A binder for this site faced a mixed chemical problem: a mostly helical surface where greasy side chains lie among charged and polar ones. Covering the greasy patches is favorable, but burying a polar group without a partner has a cost. The target was an ABM domain-containing protein from Rhodobacterales, and the binder was a nanobody.

Target sequence: MSDAMHGNLFAINIRPECRQAFLDASIFEAQSVVSEELGVFQFQVMVDAADPNRFYFYEVFRDEAAVQAHRDTSAFKNWWDSIQPMLESEIEIIANMRTVFPSAKGFEIQKPGLLQW

Starting nanobody: EVQLVESGGGVVQPGGSLRLSCAASGSILSTDFLAWYRQAPGKQRELVALISGGFGGGSADSVKGRFTISRVNAKDTVYLQMNSLRPEDTALYYCYMLRIDGKDAADYWGQGTLVTVSS

Folding the sequences together gives this model.
Amino acid sequence: MSDAMHGNLFAINIRPECRQAFLDASIFEAQSVVSEELGVFQFQVMVDAADPNRFYFYEVFRDEAAVQAHRDTSAFKNWWDSIQPMLESEIEIIANMRTVFPSAKGFEIQKPGLLQW
Amino acid sequence: EVQLVESGGGVVQPGGSLRLSCAASGSILSTDFLAWYRQAPGKQRELVALISGGFGGGSADSVKGRFTISRVNAKDTVYLQMNSLRPEDTALYYCYMLRIDGKDAADYWGQGTLVTVSS
């Protein structure tokens, strides 16, 4: 039986005028995900190094049920509705993935305390 | 073109409450992105709360549980209910709207309403 977690990577191109609003809405969504959804192990919002209007979402979920639970939250639905008019193009699904490393147990070692200075 | 006018700011003691209003000169559309920002002296403007679509809104972590954004479409008005106010909430509060109309996108800012929390 596989213990692999579910990874998703997608990209969102945003109309330049909407960049700040998109960022603010997405940070609100990300904070809700991290604090409320036990089945989410990573939720990262990143901007392309060359194109300031291209954002990447890298997500790691325990399993498919956790993915569905995420999509059922009011925070996700609110975010989804908010960003639709901001899109420059259709959302790009880059990859649906399964984790190879770390294992689910090894993930605990990579907790936020590693970034203390 | 939309004009936003904030009101309801003032001086209040710590622990007090205020309700800010933002009146839009035209209709507020269901697709409008609406938010409150604030700027304290010497600091960058920061998001306080947002609401869009027909669904609920959210508040920034610094004010979560104390501030609530809402909208009343019949009045073309956005509100910010501010409870349990603290001195660090002292700032100029701005109403913000992003309107996207097909190919065009425009944002609108109010002039701000001052909130001072002091003993």

Every structure and binding outcome here was a prediction from a modeled interface, not a measurement. Numbering runs sequentially along each chain rather than following an antibody scheme.

At the start, the binder's F33 lay against target A21 and M86, its framework met D24 and F28, and its CDR3 backbone hydrogen-bonded to R15. Each variant was built on, and compared with, the best design so far, called the reference.

## L50M

The binder's L50, in CDR2, rested on target A25 and F28. With L50M, predicted binding came out stronger than for the starting design, and this became the reference.

Methionine kept both contacts, reached W79 and N78, and made a backbone hydrogen bond with N78. Binder F33 also gained A25 and S82, while T31 met P85. The longer, flexible side chain probably filled this largely hydrophobic patch better.

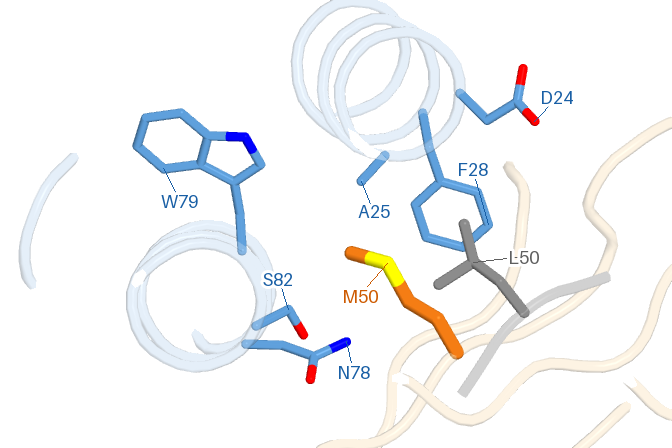
L50M beside target A25, F28, N78 and W79, with the old side chain gray, the new one orange and target residues blue. The close-ups each come from a single predicted structure, whose polar contacts are dashed; the text goes by what most predictions agree on, which may be fewer bonds.

## T31M+F33T+F55Y

In CDR1, T31 touched target P85, and F33 covered A21, A25, S82 and M86. CDR2's F55 lay along S74, K77, N78 and D81. Introducing T31M+F33T+F55Y weakened predicted binding sharply.

No reliable pose emerged. Losing the broad F33 ring was a plausible cause, though the mutations were not separated.

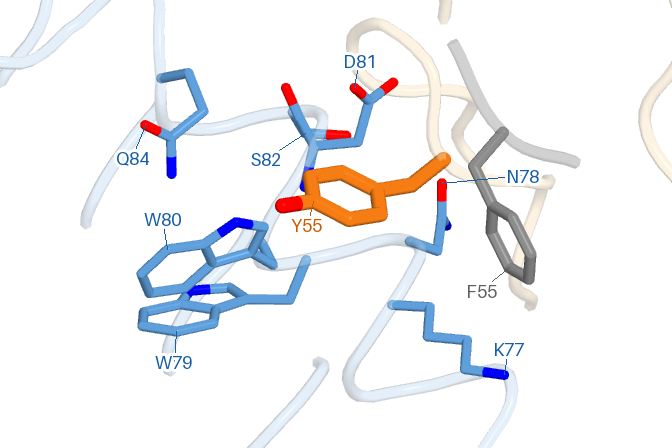
F55Y laid onto the earlier design's pose, near target K77, N78 and D81.

## M50N+I100Y+A105M

M50 occupied the patch around target F28 and W79. In CDR3, I100 touched C18, P85 and M86, and A105 touched E17. The predicted verdict on M50N+I100Y+A105M was much worse binding.

The model could not place this variant confidently. A polar amide may have suited the aromatic patch poorly, or the larger CDR3 residues may have crowded the target.

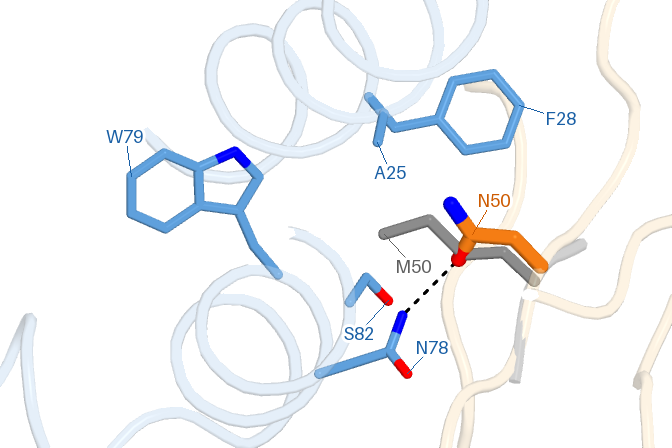
M50N near target A25, F28, N78 and W79.

## S52N

The small CDR2 residue S52 sat against target D81. The S52N variant was predicted to bind far less avidly than the reference.

This mutation alone left no convincing pose. Serine probably occupied a space too tight for a larger side chain, even a polar one.

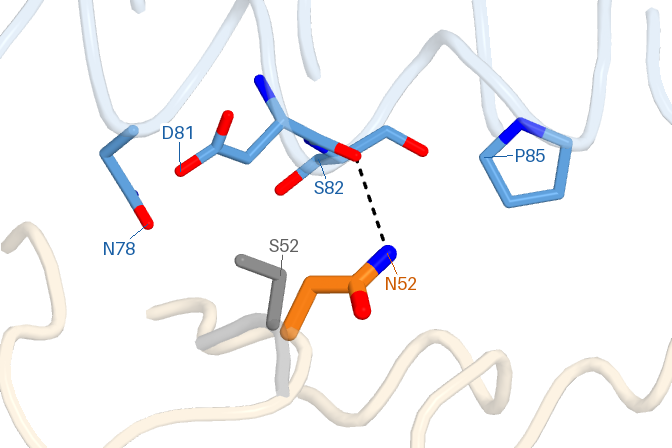
S52N near target N78, D81 and S82.

## G57L+L98P+A105P

G57 only grazed target N78, while L98 rested on C18 and A105 on E17. When G57L+L98P+A105P was introduced, the modeled complex was far weaker.

Its geometry was uncertain. Proline restricts the backbone and removes an amide hydrogen, so a pair of them may have distorted CDR3.

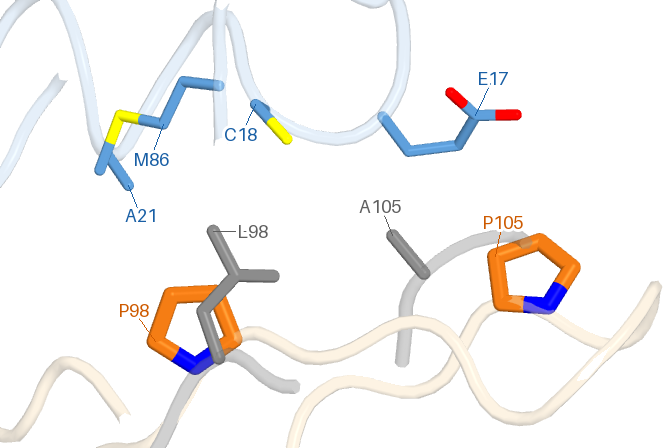
L98P and A105P laid onto the earlier design's pose, near target E17, C18, A21 and M86.

## G57R+G58A+Y96G

These binder positions made only light contact: G57 with target N78, G58 with F28 and N78, and Y96 with A21. In the model, G57R+G58A+Y96G seemed to bind much less strongly than the reference.

No dependable pose formed. The faint original contacts explained little, although removing a whole tyrosine ring could have undermined the base of CDR3.

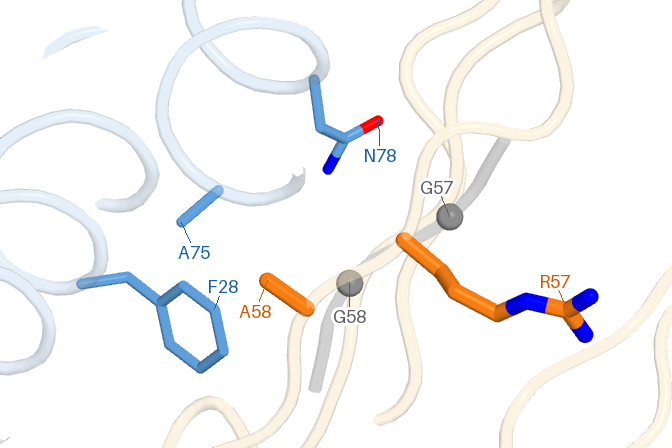
G58A and G57R near target F28, A75 and N78.

## S52E+G57V+L98I

S52 met target D81, G57 brushed N78, and L98 touched C18. With S52E+G57V+L98I, predicted binding came out far below the reference.

Again the model found no trustworthy arrangement. Glutamate brought bulk and a negative charge next to D81, a likely liability given S52N, though the other mutations may have contributed.

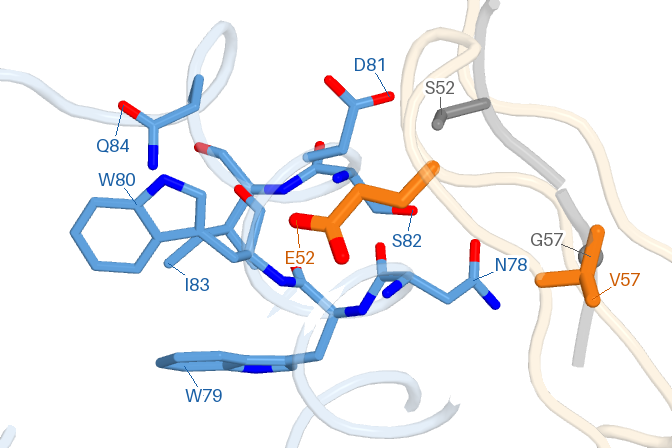
S52E and G57V laid onto the earlier design's pose, near target N78, D81 and S82.

## G58N

The binder's G58 skimmed target F28 and N78. Introducing G58N left predicted binding about the same, so the reference stayed.

Asparagine settled against F28, A75 and N78 and hydrogen-bonded to the A75 backbone. Meanwhile, binder F55 lost its packing on S74 and N78, and M50 its packing on N78. Gains and losses apparently canceled.

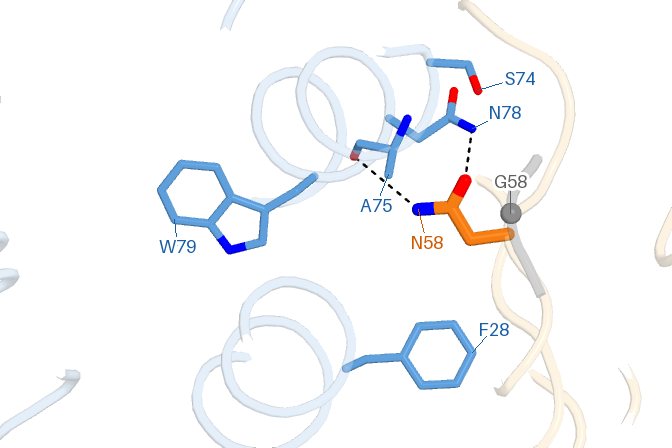
G58N near target F28, A75 and N78.

## K103G

K103, in CDR3, made only glancing contact with target R15 and E17. The predicted verdict on K103G was steady binding, and it was not kept.

Glycine still brushed R15, suggesting that the lysine side chain had contributed little.

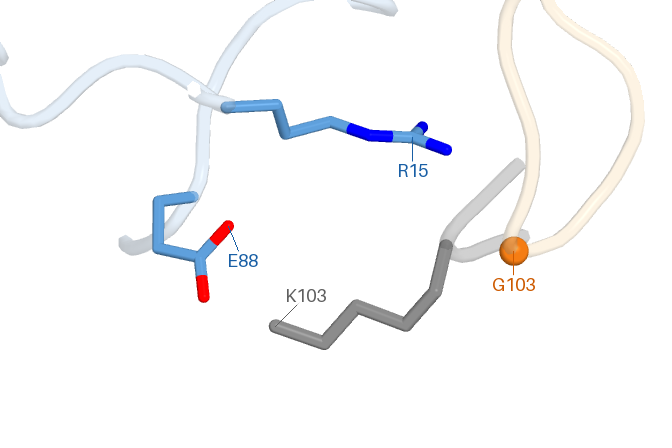
K103G near target R15 and E88.

## G54D+G58H+G102N

G54 grazed target D81, G58 skimmed F28 and N78, and G102 made a backbone hydrogen bond with R15. The G54D+G58H+G102N variant was expected to bind about as well as the reference, which stayed in place.

Histidine lay against F28, A75 and N78, while D54 stayed marginal. N102 lost the R15 bond, but binder D101 supplied one, and G56 gained a backbone bond to N78. F55 lost packing on S74 and N78. This looked like another even trade.

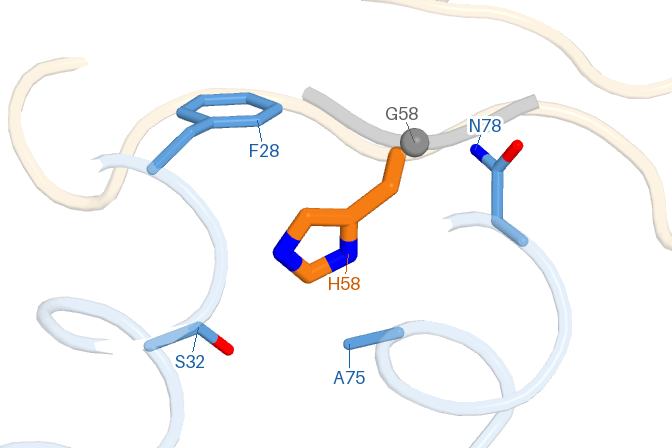
G58H near target F28, A75 and N78.

## G54R+G58N+I100V

G54 and G58 had only light contacts, whereas I100 pressed on target C18, P85 and M86. When G54R+G58N+I100V was introduced, the modeled complex was tighter, and it became the reference.

R54 lay against D81, N58 against F28 and A75, and V100 against R15 and P85. Binder G56 gained a backbone bond to N78, although T31 and F55 lost some packing. Because G58N alone had been neutral, the gain plausibly involved arginine's positive charge beside D81, valine's fit, or the combination.

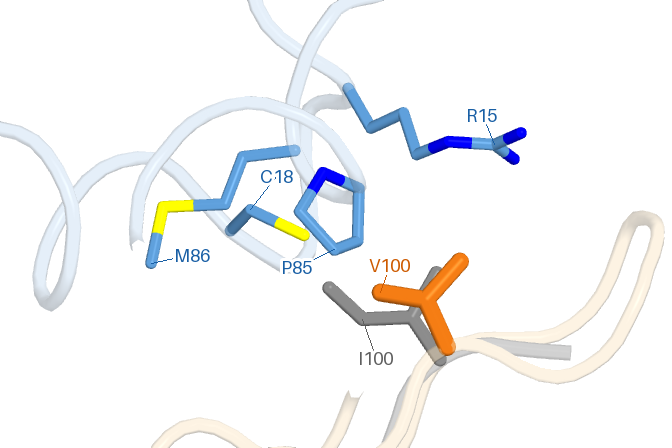
I100V near target R15, C18, P85 and M86.

## Y96G

In the new reference, Y96 rested on target A21. The Y96G variant seemed, by prediction, to bind far less strongly.

It yielded no credible pose. So modest a contact hardly explained the collapse, and the ring may also have supported the binder's own structure. This mutation could have accounted for the earlier G57R+G58A+Y96G result too.

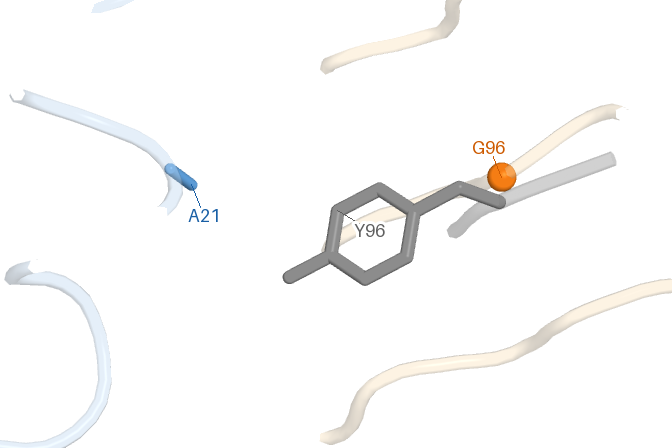
Y96G beside target A21.

## R54Y+G56S+V100T

R54 lay against target D81, G56 made a backbone bond with N78, and V100 touched R15 and P85. With R54Y+G56S+V100T, predicted binding came out weaker than for the reference.

Y54 only grazed D81, and S56 lost the N78 bond, though S52 gained one. Threonine kept valine's contacts but put a hydroxyl near nonpolar P85. That polarity or the lost positive charge may have been costly.

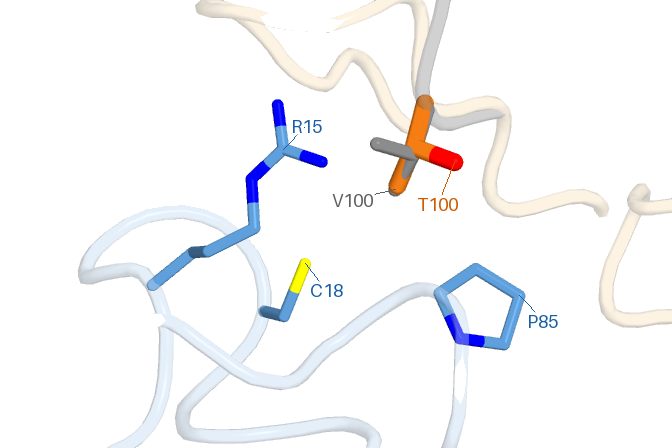
V100T near target R15, C18 and P85.

## G56E+G102I+A105W

G56 and G102 made backbone bonds with target N78 and R15, respectively, and A105 touched E17. Introducing G56E+G102I+A105W weakened predicted binding greatly.

Both bonds disappeared, and tryptophan reached no further than E17. Yet binder S52 and D101 picked up bonds to N78 and R15, so the contacts did not explain the size of the drop. Bulkier residues may have strained the loops.

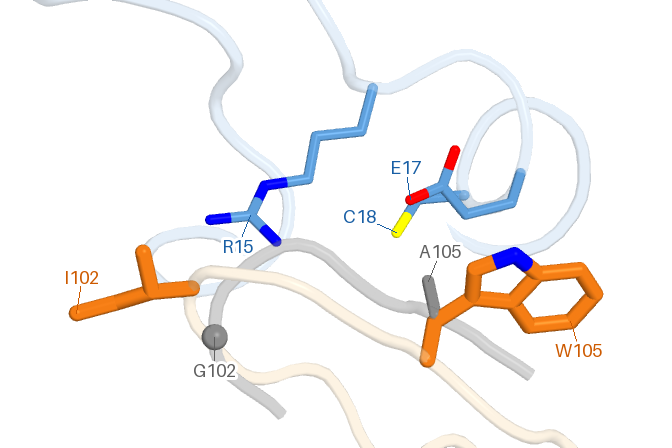
A105W and G102I near target R15, E17 and C18.

## M50L+G56P+V100I

M50 spanned target A25, F28, N78 and W79, G56 bonded to N78, and V100 met R15 and P85. The predicted verdict on M50L+G56P+V100I, which restored two starting residues, was worse binding.

Leucine retreated to A25 and F28, isoleucine returned to C18, P85 and M86, and proline only brushed N78. Losing methionine's reach was a likely contributor, mirroring L50M.

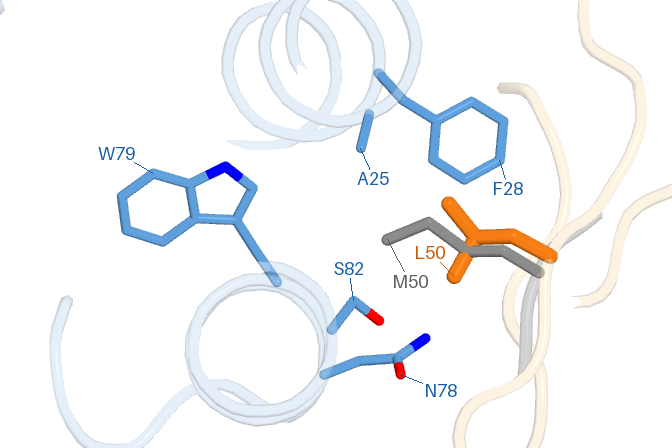
M50L near target A25, F28, N78 and W79.

## F33L+Y96R+L98Y

F33, Y96 and L98 together covered target C18, A21, A25, S82 and M86. The F33L+Y96R+L98Y variant was predicted to bind much less avidly than the reference.

No pose was reliable. Shrinking one residue, charging another and enlarging the third probably spoiled the fit to this mostly nonpolar surface.

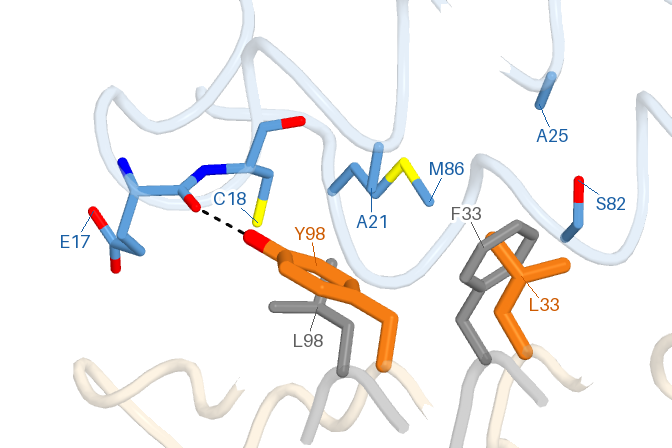
L98Y and F33L near target C18, A21, A25, S82 and M86.

## G56P+G57K+D107S

G56 bonded to target N78, G57 grazed it, and CDR3's D107 had no lasting target contact. When G56P+G57K+D107S was introduced, the modeled complex was tighter, making this the reference.

P56 only brushed D81, K57 brushed S74, and S107 stayed clear. Elsewhere in the binder, T31 regained P85, F55 regained N78 and S52 met S82, while M50 and S52 lost packing on N78 and S52 lost a bond to D81. The benefit may have been indirect, through loop shape or a more positive charge facing an acidic target. Evidently G56's bond was dispensable here.

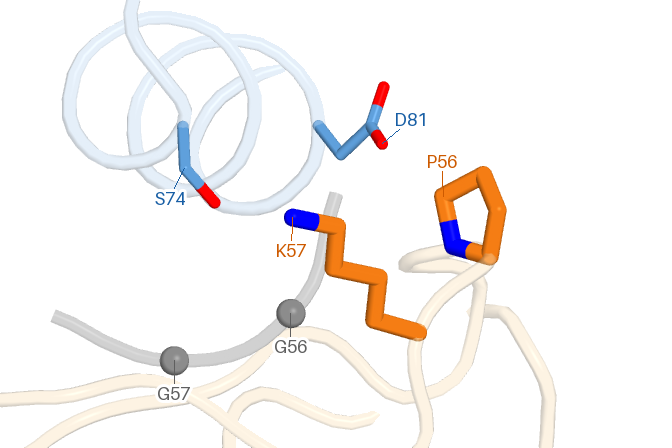
G56P and G57K near target S74 and D81, with the old binder laid onto the new pose.

## R54N+V100A+G102E

R54 met target D81, V100 touched R15 and P85, and G102 made its backbone bond with R15. In the model, R54N+V100A+G102E seemed to bind far less strongly than the reference.

N54 made no lasting contact, A100 kept only P85, and E102 merely grazed R15 despite its opposite charge. Binder M50 also lost W79, and T31 lost P85. New contacts with N78 and F28 apparently could not offset these losses.

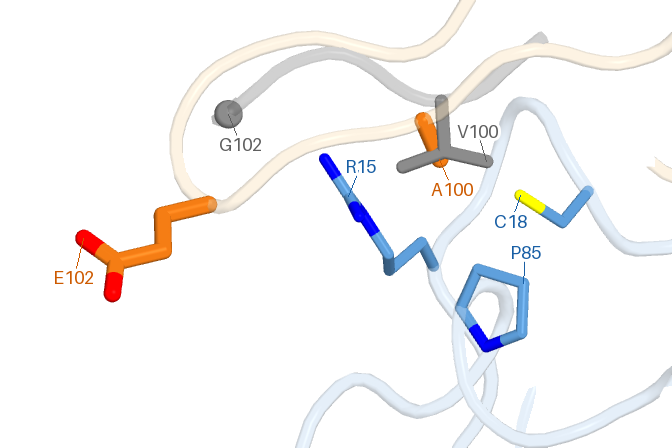
V100A and G102E near target R15, C18 and P85.

## What the target wanted

The best design carried L50M+G54R+G56P+G57K+G58N+I100V+D107S. It had a confidently modeled interface and was predicted to bind far better than the start.

Final nanobody: EVQLVESGGGVVQPGGSLRLSCAASGSILSTDFLAWYRQAPGKQRELVAMISGRFPKNSADSVKGRFTISRVNAKDTVYLQMNSLRPEDTALYYCYMLRVDGKDAASYWGQGTLVTVSS

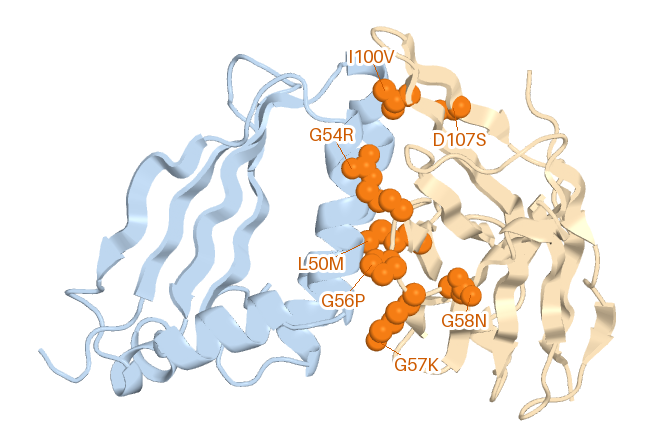
The final complex, with the target pale blue, the binder pale orange and side chains that differ from the start as orange spheres.

The predictions favored a hydrophobic center: methionine at binder position 50 reaching target F28 and W79, F33 over A21, A25 and M86, and L98 on C18 and M86. Framework Y37 and L47 covered D24 and F28. Single mutations supported methionine at 50, a small serine at 52 and tyrosine at 96.

Evidence for the rim came mostly from combinations. It favored arginine at 54 beside target D81, a compact valine at 100 against R15 and P85, and glycine at 102 bonding to R15 through its backbone. Positions 58 and 103 tolerated change.

The predictions argued against enlarging S52 or stripping away the Y96 ring and, less directly, against replacing F33 or L98 or making position 50 polar. Extra contacts counted for little when neighboring residues gave up theirs.